Designing a nanobody against a DinB-like domain-containing protein

The surface this nanobody covers on its target, a DinB-like domain-containing protein from unclassified Acidobacteriota, is made of helices and an adjoining loop. The helices display aromatic and aliphatic side chains mixed with threonines, and both parts carry lysine and arginine.

The target sequence is: MTSGRWVAIGIVCASLASGHVSHAQAPAPKPDPVLRDVLLQQWTDIGEKIIKMAEELPADKYDFRPTPEVRTFADVLRHVAFWNLYVQKTARGEKIDARQNELPKAEYPTKDKIVQALKRTFADATAELKKEAASPIAKRAGLWVTFTEHSGEHYGQLVVYYRLNGIVPPASRPGA

The starting nanobody is: EVQLVESGGGLVQAGGSLRLSCVASGITSKSSPMAWYRQPPGNERDWVATIIAGYEQYADSVKGRFTVSRDNAKNTLYLQMNSLEPEDTATYYCWDMFAEIWGQGTLVTVSS

Modelled complex:
Amino acid sequence: MTSGRWVAIGIVCASLASGHVSHAQAPAPKPDPVLRDVLLQQWTDIGEKIIKMAEELPADKYDFRPTPEVRTFADVLRHVAFWNLYVQKTARGEKIDARQNELPKAEYPTKDKIVQALKRTFADATAELKKEAASPIAKRAGLWVTFTEHSGEHYGQLVVYYRLNGIVPPASRPGA
Amino acid sequence: EVQLVESGGGLVQAGGSLRLSCVASGITSKSSPMAWYRQPPGNERDWVATIIAGYEQYADSVKGRFTVSRDNAKNTLYLQMNSLEPEDTATYYCWDMFAEIWGQGTLVTVSS
Repeated sequence: MTSGRWVAIGIVCASLASGHVSHAQAPAPKPDPVLRDVLLQQWTDIGEKIIKMAEELPADKYDFRPTPEVRTFADVLRHVAFWNLYVQKTARGEKIDARQNELPKAEYPTKDKIVQALKRTFADATAELKKEAASPIAKRAGLWVTFTEHSGEHYGQLVVYYRLNGIVPPASRPGA
Repeated sequence: EVQLVESGGGLVQAGGSLRLSCVASGITSKSSPMAWYRQPPGNERDWVATIIAGYEQYADSVKGRFTVSRDNAKNTLYLQMNSLEPEDTATYYCWDMFAEIWGQGTLVTVSS
């Protein structure tokens, strides 16, 4: 093998480097407005239902729990509000310590503070979902689906809390 | 009832690797955050890693060496531990955050 053979291979490698351009030019994924709109609809629908339940339950029922092993009504809302904050932070590429799991009771001890935090954290997460381009939303769909489901699980839990207190949930009332 | 069972612990030389598994039995939420904790001998239980909806978080002491992952088809949480150090010696526990259930633990011993 002569130096001319390695030179020819070198020239071919330069041609492959030109083909390198085609690897770098993969087009960005196109927006999927249907996926974003479905996620936004489901997220806002469950958020509005939980907020309404939080607003309408009398403050003296906020410490109710069906058994000692489950969260109080108040603690369920602190828990939901924390994970709204987690979703908002994560969508922004920011970190929050997931081990906190609930907003701290010392900072959010009353119905008024809890309802205010719940509304603010749902609104902030909703704003992040509205901002996302289709490419980021496709990568983050699991995040939004997971925490829409999470809020739905807790909504169902809170319906039972309402019923155990002899109160009809807002969305279950006649003419609702 | 949900039960979490860890496995894959053992004795390993410093610089070695281990893969821990945590298998969930019973009905579990695939959306629940899952975590690894560890308890060094004579010490408190320390957080190691969390996986939430495919997003991973790591303690600074393990970042770049450990990888948490989840296989929903097998109901299994994994911890891949590379470049092990004697300071990684501990009983490792998995934690289902929303169910608030601990596994029984698996011992990892890293010898120098």

Every structure and outcome here is a computed prediction, with no measured affinity behind it. Numbering runs sequentially along each chain and follows no antibody scheme. Edits are always to the binder.

At the start, the binder's CDR2 loop lays I52, A53 and Y55 against the helices. Its CDR3 loop sets M97 and F98 on target W83, while binder E100 forms a salt bridge with target R71.

Q: What happens when CDR2 receives G54D and Y55F together?

A: The modelled interface improves greatly, and this mutant becomes the best design so far. Binder G54 has no lasting contact, whereas D54 grazes target K139 and G142. Without its hydroxyl, the ring at 55 stays on target T90 and trades L143 for R140. The pose shifts too: binder P33 and I52 leave target W83, P33 reaches target T146, and framework Y37 takes over target R99 as binder W47 moves to target K95. An acid near a lysine and a less polar ring may both help, but their effects cannot be separated.

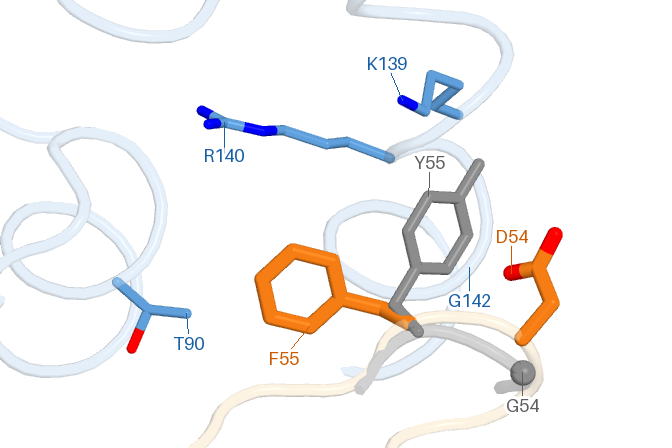
Y55F and G54D near target T90, K139, R140 and G142, with the old binder laid onto the new pose, old side chains gray, new ones orange and target residues blue. Dashes in these pictures mark polar contacts in a single prediction; the text follows the consensus of the predictions, so the two can differ.

Q: How does F55Q, an amide in place of that ring, compare?

A: It ranks far lower, so F55 stays. Glutamine keeps target R140 and hydrogen-bonds to the backbone of target K139, but loses the packing on T90. A broad nonpolar face seems worth more here than the added polar contact.

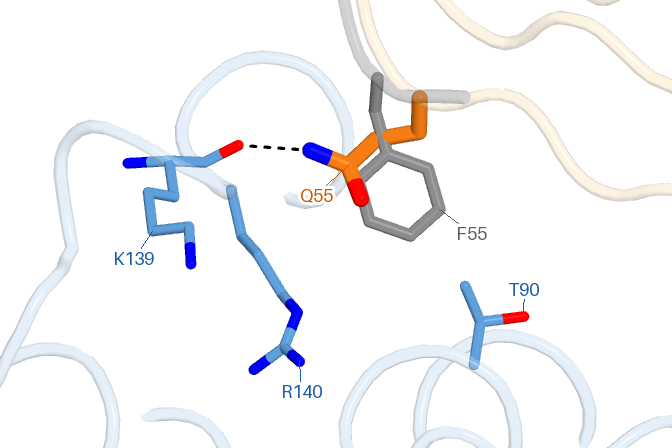
F55Q with target T90, K139 and R140.

Q: What does T50G do at the base of CDR2?

A: The mutant is predicted to bind much worse and is dropped. Binder T50 only brushes target Y86, yet with glycine the nanobody cannot be placed reliably. So light a contact hardly explains this; threonine may instead support the loop's shape, which flexible glycine would loosen.

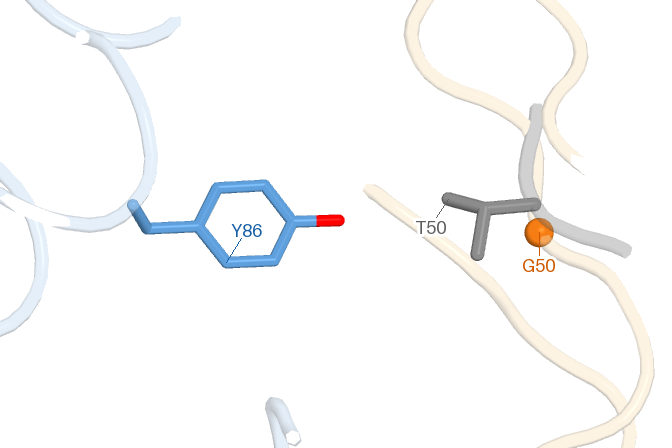
T50G beside target Y86.

Q: And T50S combined with I52N, also in CDR2?

A: The modelled interface deteriorates sharply, and neither edit is kept. Binder I52 normally nestles among target Y86, L143, T146 and F147, while the mutant has no trustworthy pose. Polar asparagine probably suits that greasy patch poorly, although the methyl group lost at 50 could also matter.

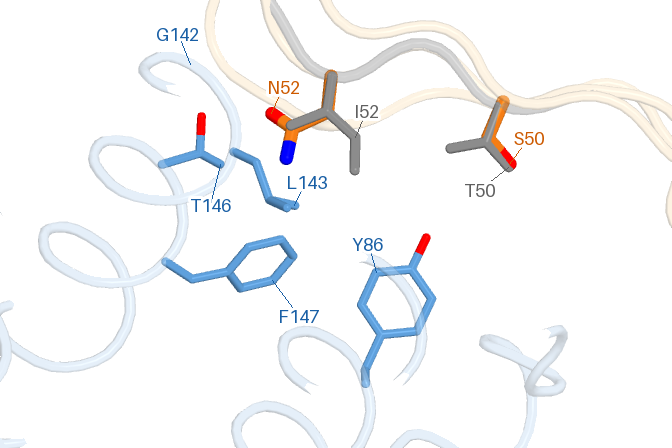
I52N and T50S laid onto the earlier pose, with target Y86, L143, T146 and F147.

Q: Suppose we pair M34L in CDR1 with E100K in CDR3?

A: This pair ranks far lower and is set aside. Neither side chain at 34 holds a target contact. Lysine at 100 rests on target N101 but gives up glutamate's hydrogen bond to it and the salt bridge with target R71. Binder P33, Q57 and W95 lose contacts as well. A positive charge near arginine may be unfavorable, or L34 may disturb the nanobody's own packing.

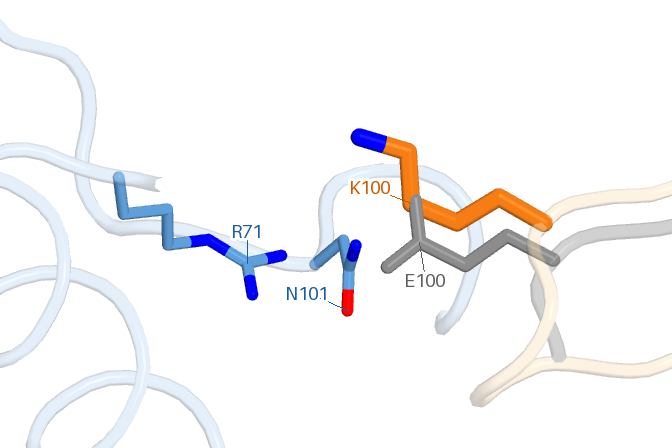
E100K with target R71 and N101.

Q: What follows from Q57K in CDR2?

A: Predicted binding is much worse, and Q57 remains. Its amide hydrogen-bonds to the backbone of target E94; with lysine, no dependable arrangement emerges. The longer, charged side chain presumably fits less well against this loop, which has a lysine of its own.

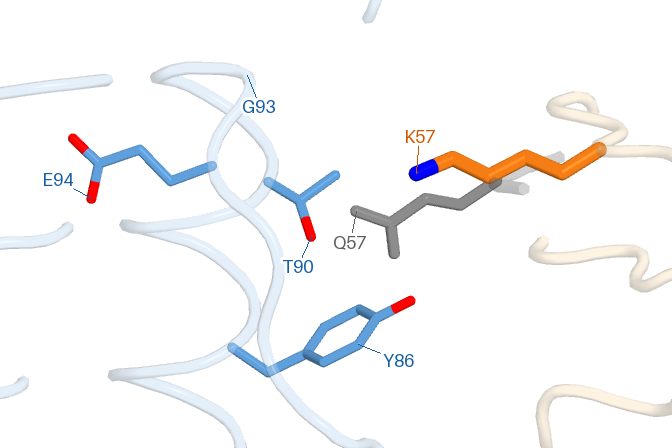
Q57K with target Y86, T90, G93 and E94.

Q: How do two added aromatics fare, D54Y in CDR2 and M97W in CDR3?

A: The mutant ranks far lower and is discarded. Beforehand, binder D54 skims target K139 and G142, and binder M97 leans on target W83. Afterwards the pose is too uncertain to read. Rigid tryptophan may not fit where methionine can bend, but the tyrosine could equally be responsible.

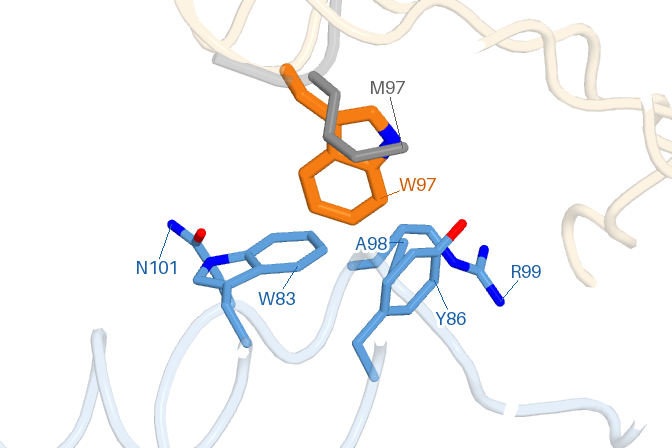
M97W laid onto the earlier pose, with target W83, Y86, A98, R99 and N101.

Q: What about M97F, with A53S in CDR2?

A: The modelled interface deteriorates badly, so A53 and M97 stay. They sit against target G142 and W83 respectively, whereas the mutant finds no convincing placement. Both rings tried at 97 fit a preference for a flexible side chain, yet neither is tested alone, and serine adds a hydroxyl to a close contact.

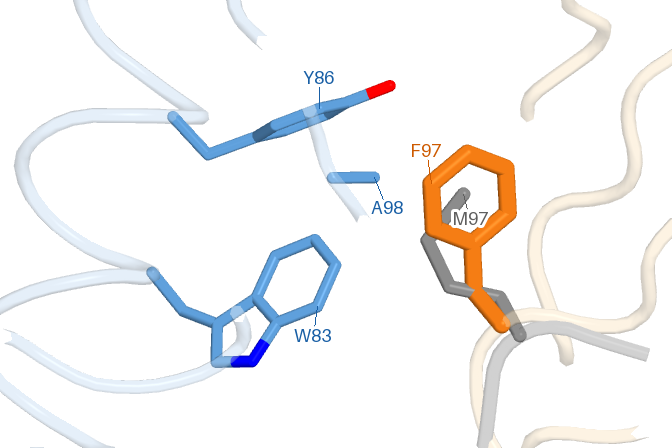
M97F with target W83, Y86 and A98.

Q: Where does E56I, an acid turned hydrophobic in CDR2, leave us?

A: The ranking is essentially unchanged, and E56 is retained. Neither side chain engages the target steadily, which probably explains why so different a chemistry is tolerated.

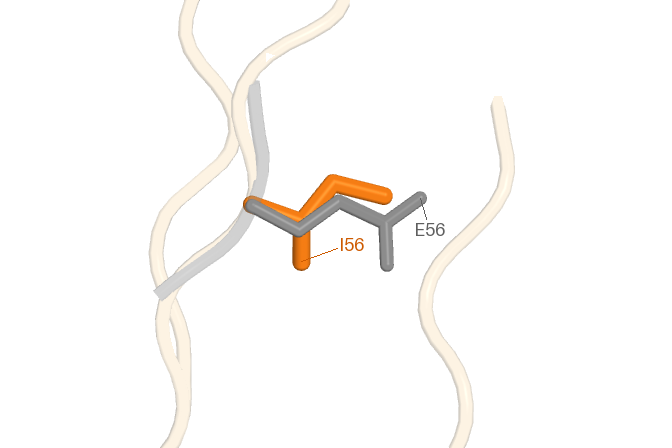
E56I, with no target residue close enough to draw.

Q: What comes of S32T in CDR1 together with E100Q in CDR3?

A: This mutant is predicted to bind better and becomes the best design so far. Position 32 has no persistent target contact either way. Neutral glutamine at 100 lies against target N101, without glutamate's hydrogen bond to it or the salt bridge to target R71. The contacts alone do not explain the gain; perhaps stripping water from the acid costs more than its pairing repays.

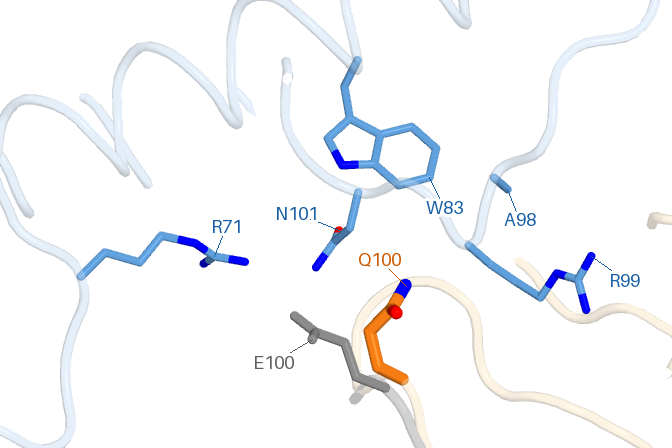
E100Q with target R71, W83, A98, R99 and N101.

Q: What if Q100E restores the acid while T32 stays?

A: It ranks far lower, so Q100 is kept. The salt bridge with target R71 and the hydrogen bond to target N101 both return, to no avail. This mutant isolates position 100: with T32 present, the predictions prefer glutamine. A visible salt bridge need not be a net benefit.

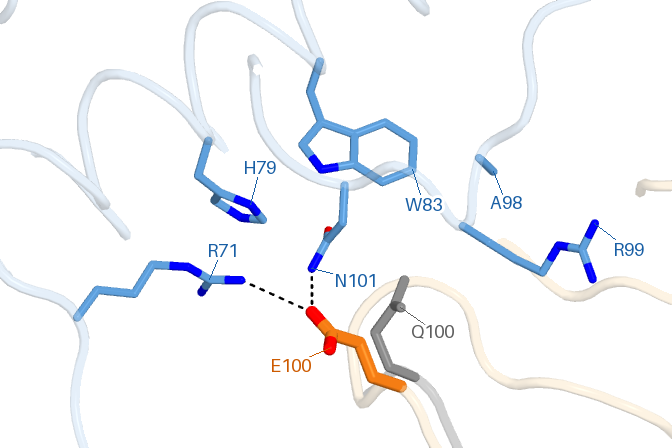
Q100E with target R71, H79, W83 and N101.

Q: How does the design respond to P33T in CDR1 and F98D in CDR3?

A: Its modelled interface deteriorates steeply, and both edits are rejected. The pose changes, with position 33 moving from target T146 to W83. Binder F98 covers target T146, F147 and H150, whereas D98 hydrogen-bonds to target H79 and H150, makes a backbone hydrogen bond with target R71, and approaches the like charge of target E153. Lost aromatic packing and repulsion are plausible causes, as is losing proline's stiffness.

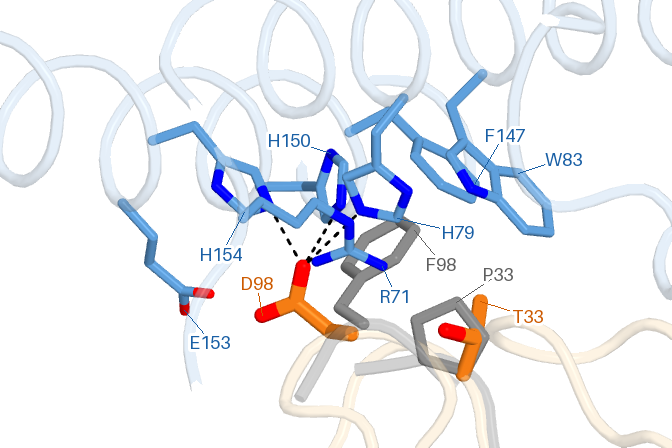
F98D and P33T, with the old binder laid onto the new pose, near target R71, H79, W83, H150 and E153.

Q: What is the effect of Q100W in CDR3?

A: The mutant is predicted to bind far worse, and glutamine stays. Tryptophan keeps the contact with target N101 and adds R99, so lost packing is no explanation. A modest polar side chain may simply suit this loop better than a bulky ring.

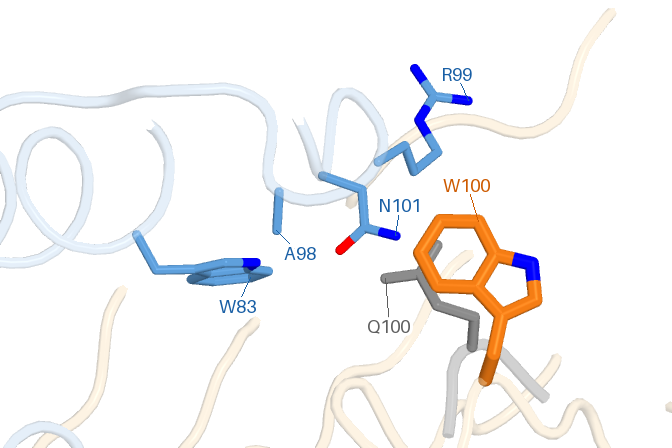
Q100W with target W83, A98, R99 and N101.

Q: And Q100K, with T32S returning CDR1 to serine?

A: This ranks much lower and is not carried forward. Binder T32 has no regular partner and Q100 rests on target N101, but the mutant's placement is unresolved. Both mutants containing K100 fare poorly, consistent with repulsion from target R71 or R99.

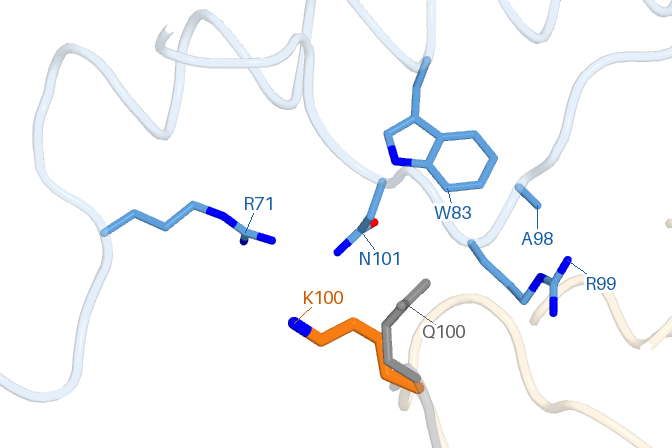
Q100K with target R71, W83, R99 and N101.

Q: What do W95L and F98K do within CDR3?

A: Predicted binding is worse, so both aromatics remain. Binder W95 lies across target A98 and R99, while the smaller leucine scarcely reaches R99. Lysine at 98 keeps target H150 and gains a salt bridge with E153, but loses T146 and F147. The charge pair apparently cannot offset the packing lost across the two positions.

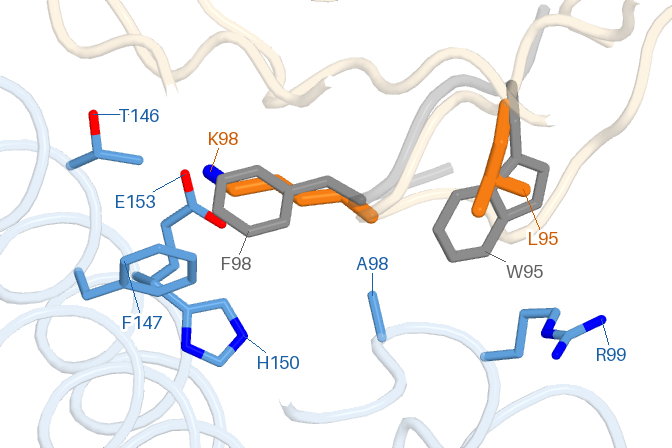
F98K and W95L with target A98, R99, T146, F147, H150 and E153.

Q: How does A99K in CDR3 turn out?

A: The modelled interface improves, making this the best design so far. Neither alanine nor lysine holds a steady target contact, so the contacts leave the gain unexplained. An effect on loop shape or solvent exposure is possible.

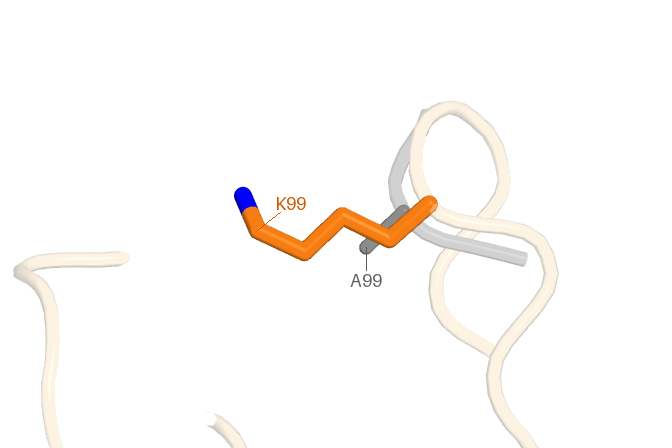
A99K, with no target residue near enough to draw.

The overall best design carries S32T, G54D, Y55F, A99K and E100Q. It ranks far higher than the start, and its interface is predicted with confidence.

Its sequence is: EVQLVESGGGLVQAGGSLRLSCVASGITSKSTPMAWYRQPPGNERDWVATIIADFEQYADSVKGRFTVSRDNAKNTLYLQMNSLEPEDTATYYCWDMFKQIWGQGTLVTVSS

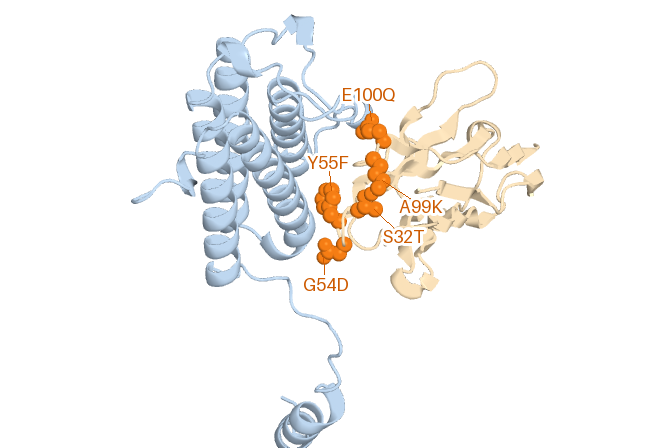
The whole final complex, with the target pale blue, the binder pale orange and side chains that differ from the start as orange spheres.

What, then, does this target want from a binder? On the helices, the predictions favor nonpolar packing: a branched hydrophobe at binder 52 against target Y86, L143, T146 and F147, phenylalanine at 55 against target T90 and R140, and another at 98 against target T146, F147 and H150. Binder P33, small A53 and flexible M97 complete that face. Of these positions, only 55 is tested alone, so the others are less certain.

Along the target's loop, the predictions favor neutral amides at binder 57 and 100, which end up on target K95 and hydrogen-bonded to target N101, respectively. Binder W95, Y37 and W102 gather around target R99, while binder W47 and D60 meet target K95 with a ring and a salt bridge. Threonine at binder 50 and lysine at binder 99 are preferred despite little or no contact.

The predictions disfavor glycine at binder 50, lysine at 57, and charge or bulk at 100; more tentatively, they disfavor rings at 97 and a smaller side chain at 95. Above all, they argue against trading nonpolar packing on the helices for a new hydrogen bond or salt bridge.